# Designing a minibinder for UDP-4-amino-4,6-dideoxy-N-acetyl-beta-L-altrosamine N-acetyltransferase

The target is UDP-4-amino-4,6-dideoxy-N-acetyl-beta-L-altrosamine N-acetyltransferase from Pseudomonadota.

Target sequence: MSTPNSRFVPLSAELLEVIRVWRNSPRISDKMLSNQPISAAQQQSWFVGLEGDTERRYLVFCQEQTPVGMLYFTAITPARCSWGCYIGAEAVWPGSGLLLEVAALDYAFDRLGVDCLHAEVLDFNLPPQRMHKVFGYRLVTTQPDALQRNGQQHALLHYEYACAEWQANRDKVIASLPRQIREGIARISFTDY

Starting binder: SFQKKLKKLLKKYGGDLDDADEIMKIPDKDDAYDKAIEIAESMSPKNAKKFVKEFLLIYLASE

Folding the sequences together gives this model.
């Protein structure tokens, strides 16, 4: 498995159908608060609404020029934003989840310049919870009964990361990862939004 | 335990359970990751990527 070059580019109109298919797949939609199917018309209207919106940014996660997922930021203010991601492609470089964690923190603090990054994870979605813990996120709130799905109640976990803490922890966190993962992180690039 | 989780992971992807014991002997994280990739070479390309991804999650949680 060779270490890829990873690039994050603004979402463009030509990728809307790929993104819609990914987001509507059960593997991805089942882990979201909203899992209603998104129509092509809804997706187009949503995309038009992103133009000039300073509170949201949607980036396509590309590896070796192939779109493989999404990285997005919402509720952007000068002080804070929330983030989410997903991997749409079925078979990706094994470090991609860890790489997305670094990309989110670096983008939020270096490119958006916020003081605090927020993430929400449903209680049954364990891999993001584990990765957030590895990176040093603080679990700040558990919202019980945030979602009822298939007759079951689910909690929503709220994580936060302060810019000052990432500045202090970044090198240590990255050094704790295997060398091939560290090499992949060093190859992250962001296209200007 | 990490060894128990690693044996379950190998079983899930059709690997050799004795490889869990081999990884446990490796103290350096870079060498442990390289061993996991080597073990995954006997799997389908799709399963190899899944195995190594899941290995990373359990390995890093054990540190």
């Amino acid at each position: 498995m060779s270490t890829p070059n990873s690039r994050f580019v603004p979402l463009s109109a030509e990728l809307l159908e790929v993104i819609r298919v990914w987001r509507n797949s059960p593997r991805i939609s089942d882990k979201m608060l909203s899992n209603q199917p998104i129509s092509a018309a809804q997706q187009q209207s949503w995309f038009v609404g992103l133009e000039g919106d300073t509170e949201r940014r949607y980036l396509v996660f590309c590896q070796e020029q192939t779109p493989v997922g999404m990285l997005y930021f919402t509720a952007i203010t000068p002080a804070r934003c929330s983030w989410g991601c997903y991997i749409g492609a079925e078979a990706v470089w094994p470090g991609s989840g860890l790489l997305l964690e670094v990309a989110a923190l670096d983008y939020a603090f270096d490119r958006l310049g916020v003081d605090c990054l927020h993430a929400e994870v449903l209680d049954f979605n364990l891999p993001p919870q584990r990765m957030h813990k590895v990176f040093g996120y603080r679990l700040v709130t558990t919202q019980p009964d945030a979602l009822q799905r298939n007759g079951q109640q689910h909690a929503l976990l709220h994580y936060e990361y302060a810019c000052a803490e990432w500045q202090a922890n970044r090198d240590k966190v990255i050094a704790s990862l295997p060398r091939q993962i560290r090499e992949g992180i060093a190859r992250i690039s962001f296209t200007d939004y | 335990s990490f060894q128990k989780k690693l044996k379950k992971l190998l079983k899930k992807y059709g690997g050799d359970l004795d490889d869990a014991d081999e990884i446990m002997k490796i103290p350096d994280k870079d060498d442990a990751y390289d061993k996991a990739i080597e073990i995954a070479e006997s799997m389908s390309p799709k399963n190899a990527k899944k195995f190594v991804k899941e290995f990373l999650l359990i390995y890093l949680a054990s540190e």

All structures and binding effects here are model predictions, and experiments might show something different.

## 1. F51Y

The starting binder is our reference. Its F51, in helix 4, makes no steady contact with the target. F51Y: keep or toss, going by predicted binding?

Result: Toss; predicted binding worsens greatly.

The model cannot place this binder with confidence. Contacts do not explain why, though the added hydroxyl may disturb the binder's own packing.

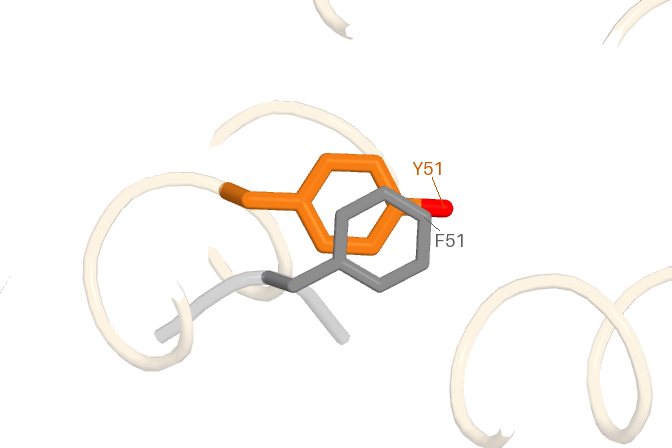
F51Y, with no target residue close enough to draw; close-ups show the old side chain in gray, the new in orange and target residues in blue. Each close-up shows one of several predicted models, with close polar atoms joined by dashes; the description keeps to bonds found in a majority of the models.

## 2. D30E + L56I

The binder's D30, in helix 3, rests against target R179, hydrogen-bonds to its backbone and forms a salt bridge with R182. Binder L56, in helix 4, nestles among target P94, L98, P178 and I181. What happens to predicted binding if we go with D30E + L56I?

Result: It gets much weaker.

No reliable pose emerges. Both edits preserve chemistry but alter shape, so the fit may be exacting, although we cannot tell which edit matters.

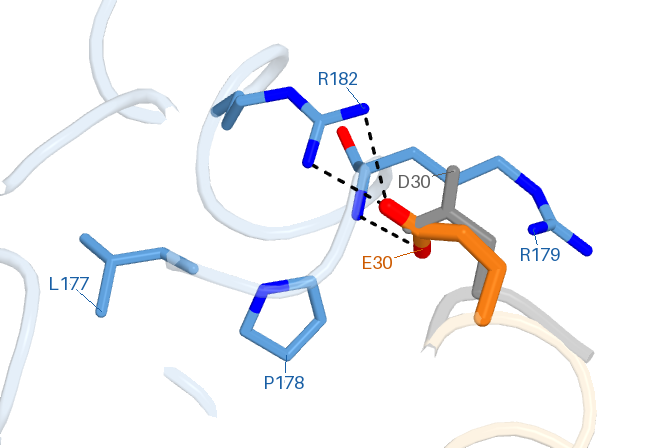
D30E beside target L177, P178, R179 and R182.

## 3. K5L + E63Q

Neither the binder's K5, in helix 1, nor its terminal E63 touches the target consistently. Does K5L + E63Q weaken the modelled interaction?

Result: No, the modelled interaction tightens, and this design becomes the reference.

Both new residues stay off the interface, while binder L57 gains contact with target P127. The benefit may be indirect, and neither edit can be credited alone.

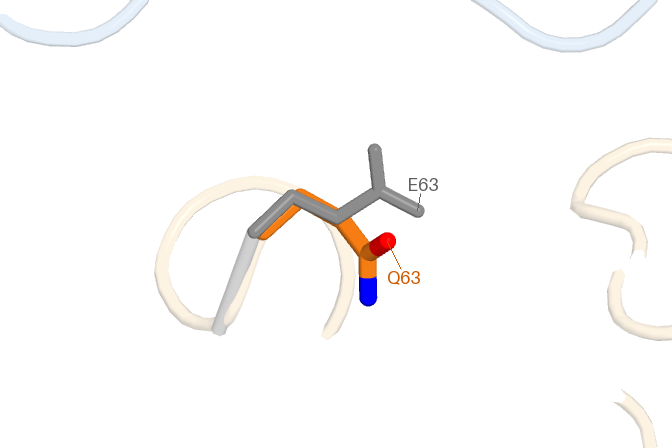
E63Q, with no target residue near enough to show.

## 4. A48I

The binder's A48, in helix 4, only grazes target M1. What does A48I do to predicted binding?

Result: It weakens it sharply.

Isoleucine also just brushes M1, so contacts offer little explanation. Perhaps this spot in the helix has room only for a small side chain.

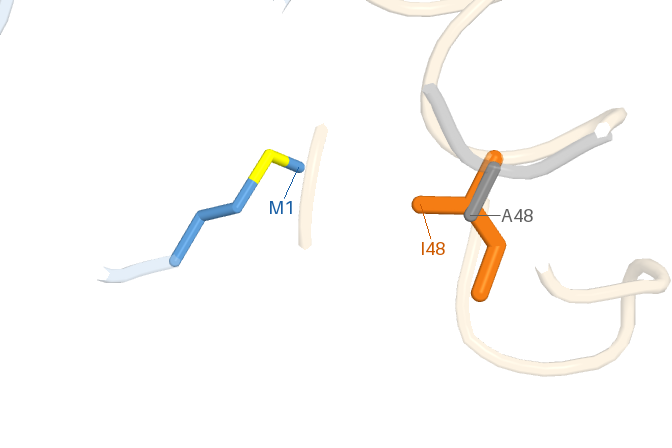
A48I near target M1.

## 5. D34N + L60Y

In the reference, binder D34 in helix 3 forms a salt bridge with target R179, and binder L60 in helix 4 lies against target L98 and L177. Is D34N + L60Y predicted to be the better binder?

Result: No, it is predicted to be far worse.

N34 hydrogen-bonds to target Q180 instead. Y60 leaves L98, touches V134, S176, L177 and P178, and hydrogen-bonds to the S176 backbone. Binder D30 loses its packing and salt bridge with R179, and binder L56 loses P178. Lost charge pairing or added bulk could be responsible.

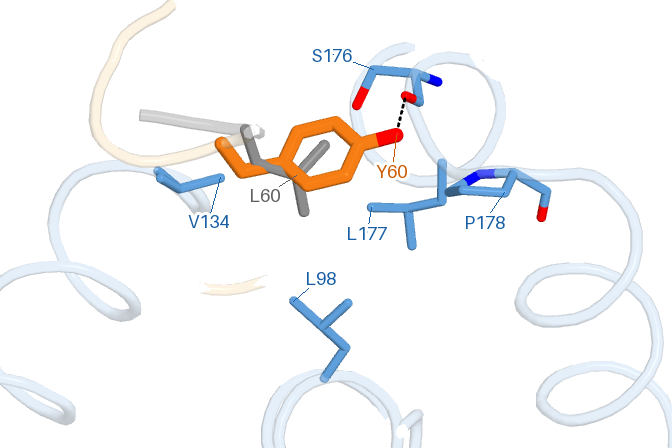
L60Y among target L98, V134, S176, L177 and P178.

## 6. L60Y

Now only binder L60 changes, the leucine touching target L98 and L177. Does L60Y give better predicted affinity than the reference has?

Result: No, much poorer predicted affinity.

Tyrosine makes the same contacts as in design 5. Binder K46 and A61 reach target A91 and R130, but binder K49 loses P94 and L56 loses I181. The larger ring probably shifts helix 4 off its hydrophobic seat, a cost that the new hydrogen bond does not repay.

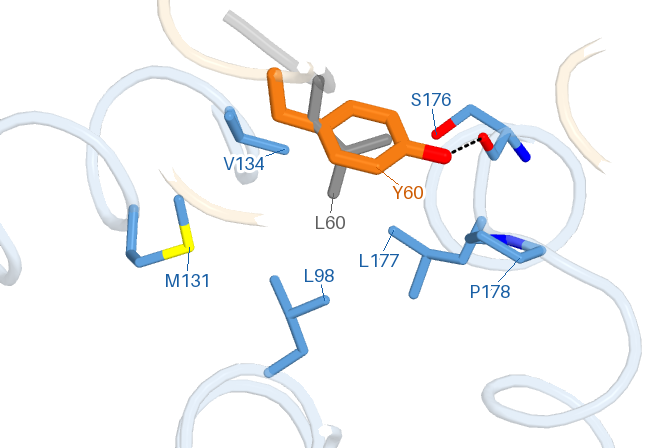
L60Y with target L98, M131, V134, S176, L177 and P178.

## 7. A48N

We return to binder A48 and its glancing contact with target M1. A48N: keep or toss, on predicted binding?

Result: Toss; predicted binding falls steeply.

N48 does settle against M1, but binder Y33 loses target I181. Polar asparagine and nonpolar isoleucine both fare badly here, which suggests that alanine's small size, or its preference for helices, is what counts.

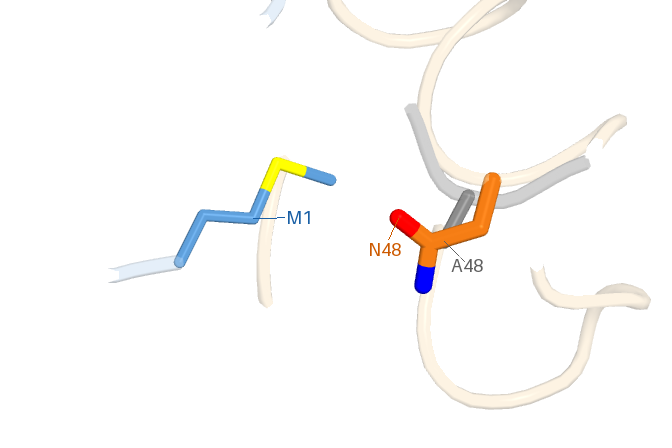
A48N next to target M1.

## 8. A40V + L60Y

Binder A40, in helix 3, has no lasting target contact, while L60 meets target L98 and L177. What happens to modelled binding with A40V + L60Y?

Result: It becomes far weaker.

There is no trustworthy pose. L60Y is harmful by itself, so we learn only that A40V does not rescue it.

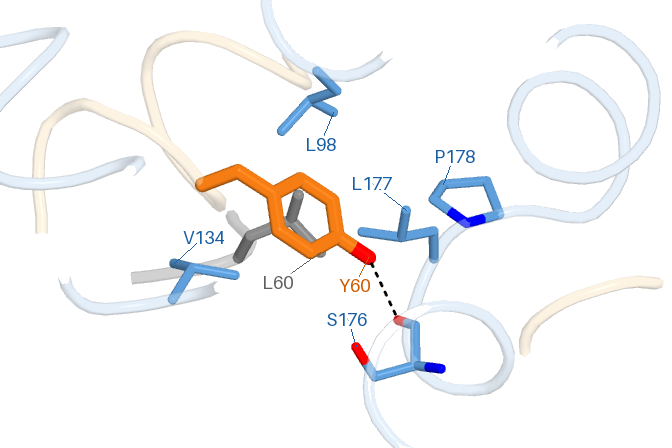
L60Y near target L98, V134, S176, L177 and P178.

## 9. D30A

In the reference, binder D30 lies against target R179, hydrogen-bonds to its backbone and pairs with the charges of R179 and R182. Does D30A weaken the predicted interaction?

Result: Yes, the predicted interaction weakens greatly.

A30 still touches R179 and makes a backbone hydrogen bond to target Q180, but the salt bridges and the bond to R179 vanish. Binder K29 also loses target A175, S176 and L177. Aspartate's short acidic side chain seems to anchor this end of helix 3.

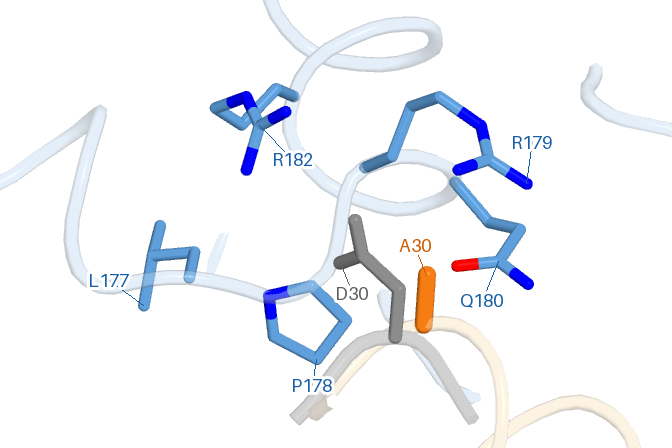
D30A beside target L177, P178, R179, Q180 and R182.

## 10. Y33L

The binder's Y33, in helix 3, spreads across target P178, Q180 and I181. What does Y33L do to computed binding?

Result: It weakens it.

L33 retains only P178. Binder K29 picks up P178 too, but D30 loses its salt bridge to target R182. Leucine is hydrophobic, yet apparently cannot cover this patch as a broad ring does.

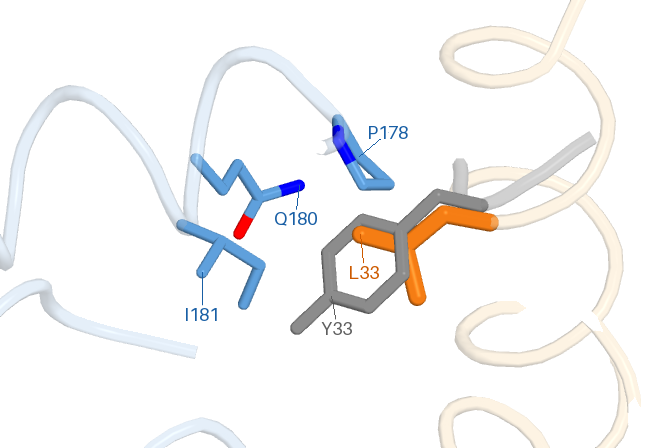
Y33L against target P178, Q180 and I181.

## 11. Y33R

Consider again binder Y33, covering target P178, Q180 and I181. Is Y33R predicted to be the better binder?

Result: No, it is predicted to be much worse.

The model finds no dependable pose. Arginine probably gives up the ring's packing while bringing positive charge near target R179.

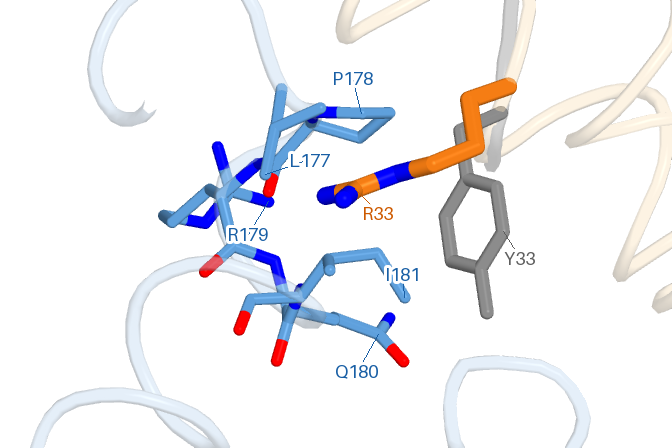
Y33R laid onto the earlier design's pose, with target L177, P178, R179, Q180 and I181.

## 12. L57V

Binder L57, in helix 4, touches target P127 and M131. Does L57V give better predicted affinity than the reference has?

Result: Yes, better predicted affinity; this is the new reference.

V57 keeps both partners and adds target R130. Binder A61 also reaches R130, K46 meets target A91, and K50 forms a salt bridge with target E90, although K49 loses P94. The shorter side chain may let helix 4 sit closer.

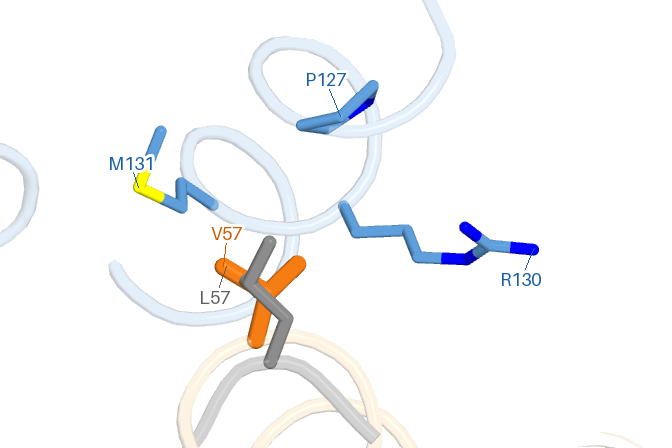
L57V with target P127, R130 and M131.

## 13. K29E + I37L

In helix 3, binder K29 hydrogen-bonds to the backbone of target A175 and lies along S176 and L177, close to the like charge of R182. Binder I37 skims target Q180. K29E + I37L: keep or toss, by predicted binding?

Result: Toss; predicted binding worsens drastically.

The binder adopts a different pose, with E29 touching target P127 and forming a salt bridge with R130, while L37 has no steady contact. Lysine's backbone bond may outweigh its repulsion from R182, but the two edits cannot be separated.

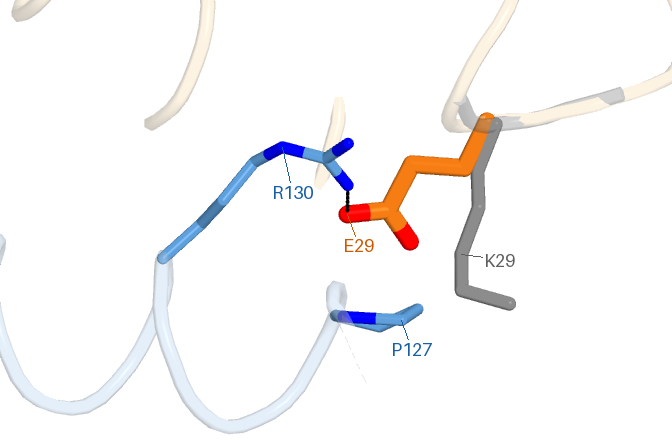
K29E near target P127 and R130, with the old binder laid onto the new pose.

## 14. D30R + L60H

Binder D30 hydrogen-bonds to the backbone of target R179 and pairs with R179 and R182; binder L60 now touches target L98, V134 and L177. What happens to predicted binding with D30R + L60H?

Result: It drops a long way.

No pose is predicted with confidence. Arginine would face like charges, and histidine brings a polar ring to a hydrophobic patch. Either could be enough.

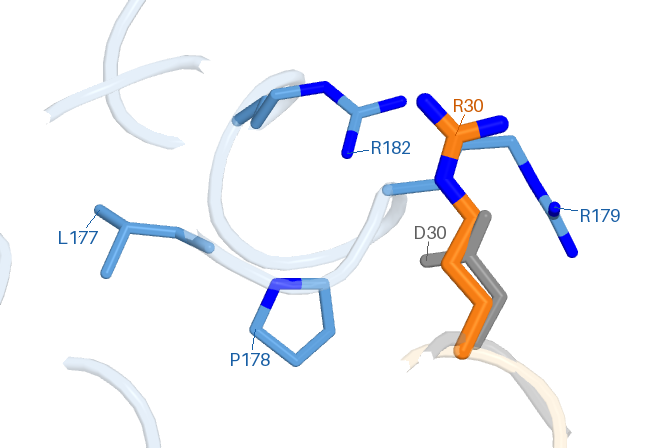
D30R laid onto the earlier design's pose, beside target L177, P178, R179 and R182.

## 15. K53A

Binder K53, in helix 4, leans on target P94 without a salt bridge. Does K53A weaken the modelled interaction?

Result: No, the modelled interaction tightens, making this the reference.

A53 keeps P94, while binder K29 gains target P178 and K49 gains target V92. A methyl group seems sufficient against the proline, and removing the long charged chain may ease the approach.

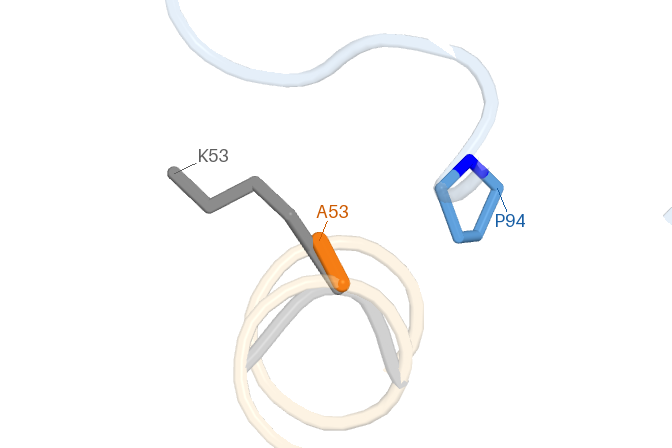
K53A against target P94.

## What this target wants

The best design carries K5L + K53A + L57V + E63Q. It is predicted to bind far better than the start, with a confidently modelled interface.

Final binder: SFQKLLKKLLKKYGGDLDDADEIMKIPDKDDAYDKAIEIAESMSPKNAKKFVAEFLVIYLASQ

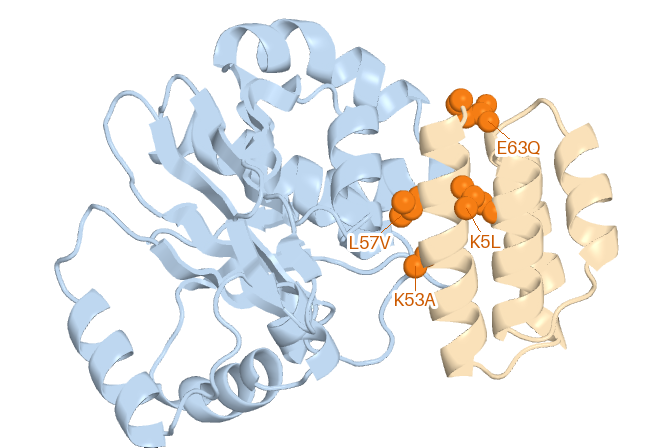
The final complex, with the target in pale blue, the binder in pale orange and side chains that differ from the start as orange spheres.

The predictions favor a compact nonpolar face on the binder's helix 4: A53 on target P94, V57 on P127, R130 and M131, L56 among P94, L98, P178 and I181, and L60 against L98, V134 and L177. At its edge, binder K46 and K50 pair with target E90, while K49 and V52 touch target M1.

On helix 3, they favor aromatic Y33 across target P178, Q180 and I181, and aspartate at binder position 30. In the final model, D30 keeps its hydrogen bond to the target's R179 backbone, though not its salt bridges, and binder K29 bonds to the target's A175 backbone.

The predictions argue against enlarging binder A48, putting tyrosine at 51 or 60, stripping the acid from 30, or trading Y33 for leucine or arginine. At this interface, they reward trimming side chains at 53 and 57 while leaving the neighboring anchors in place.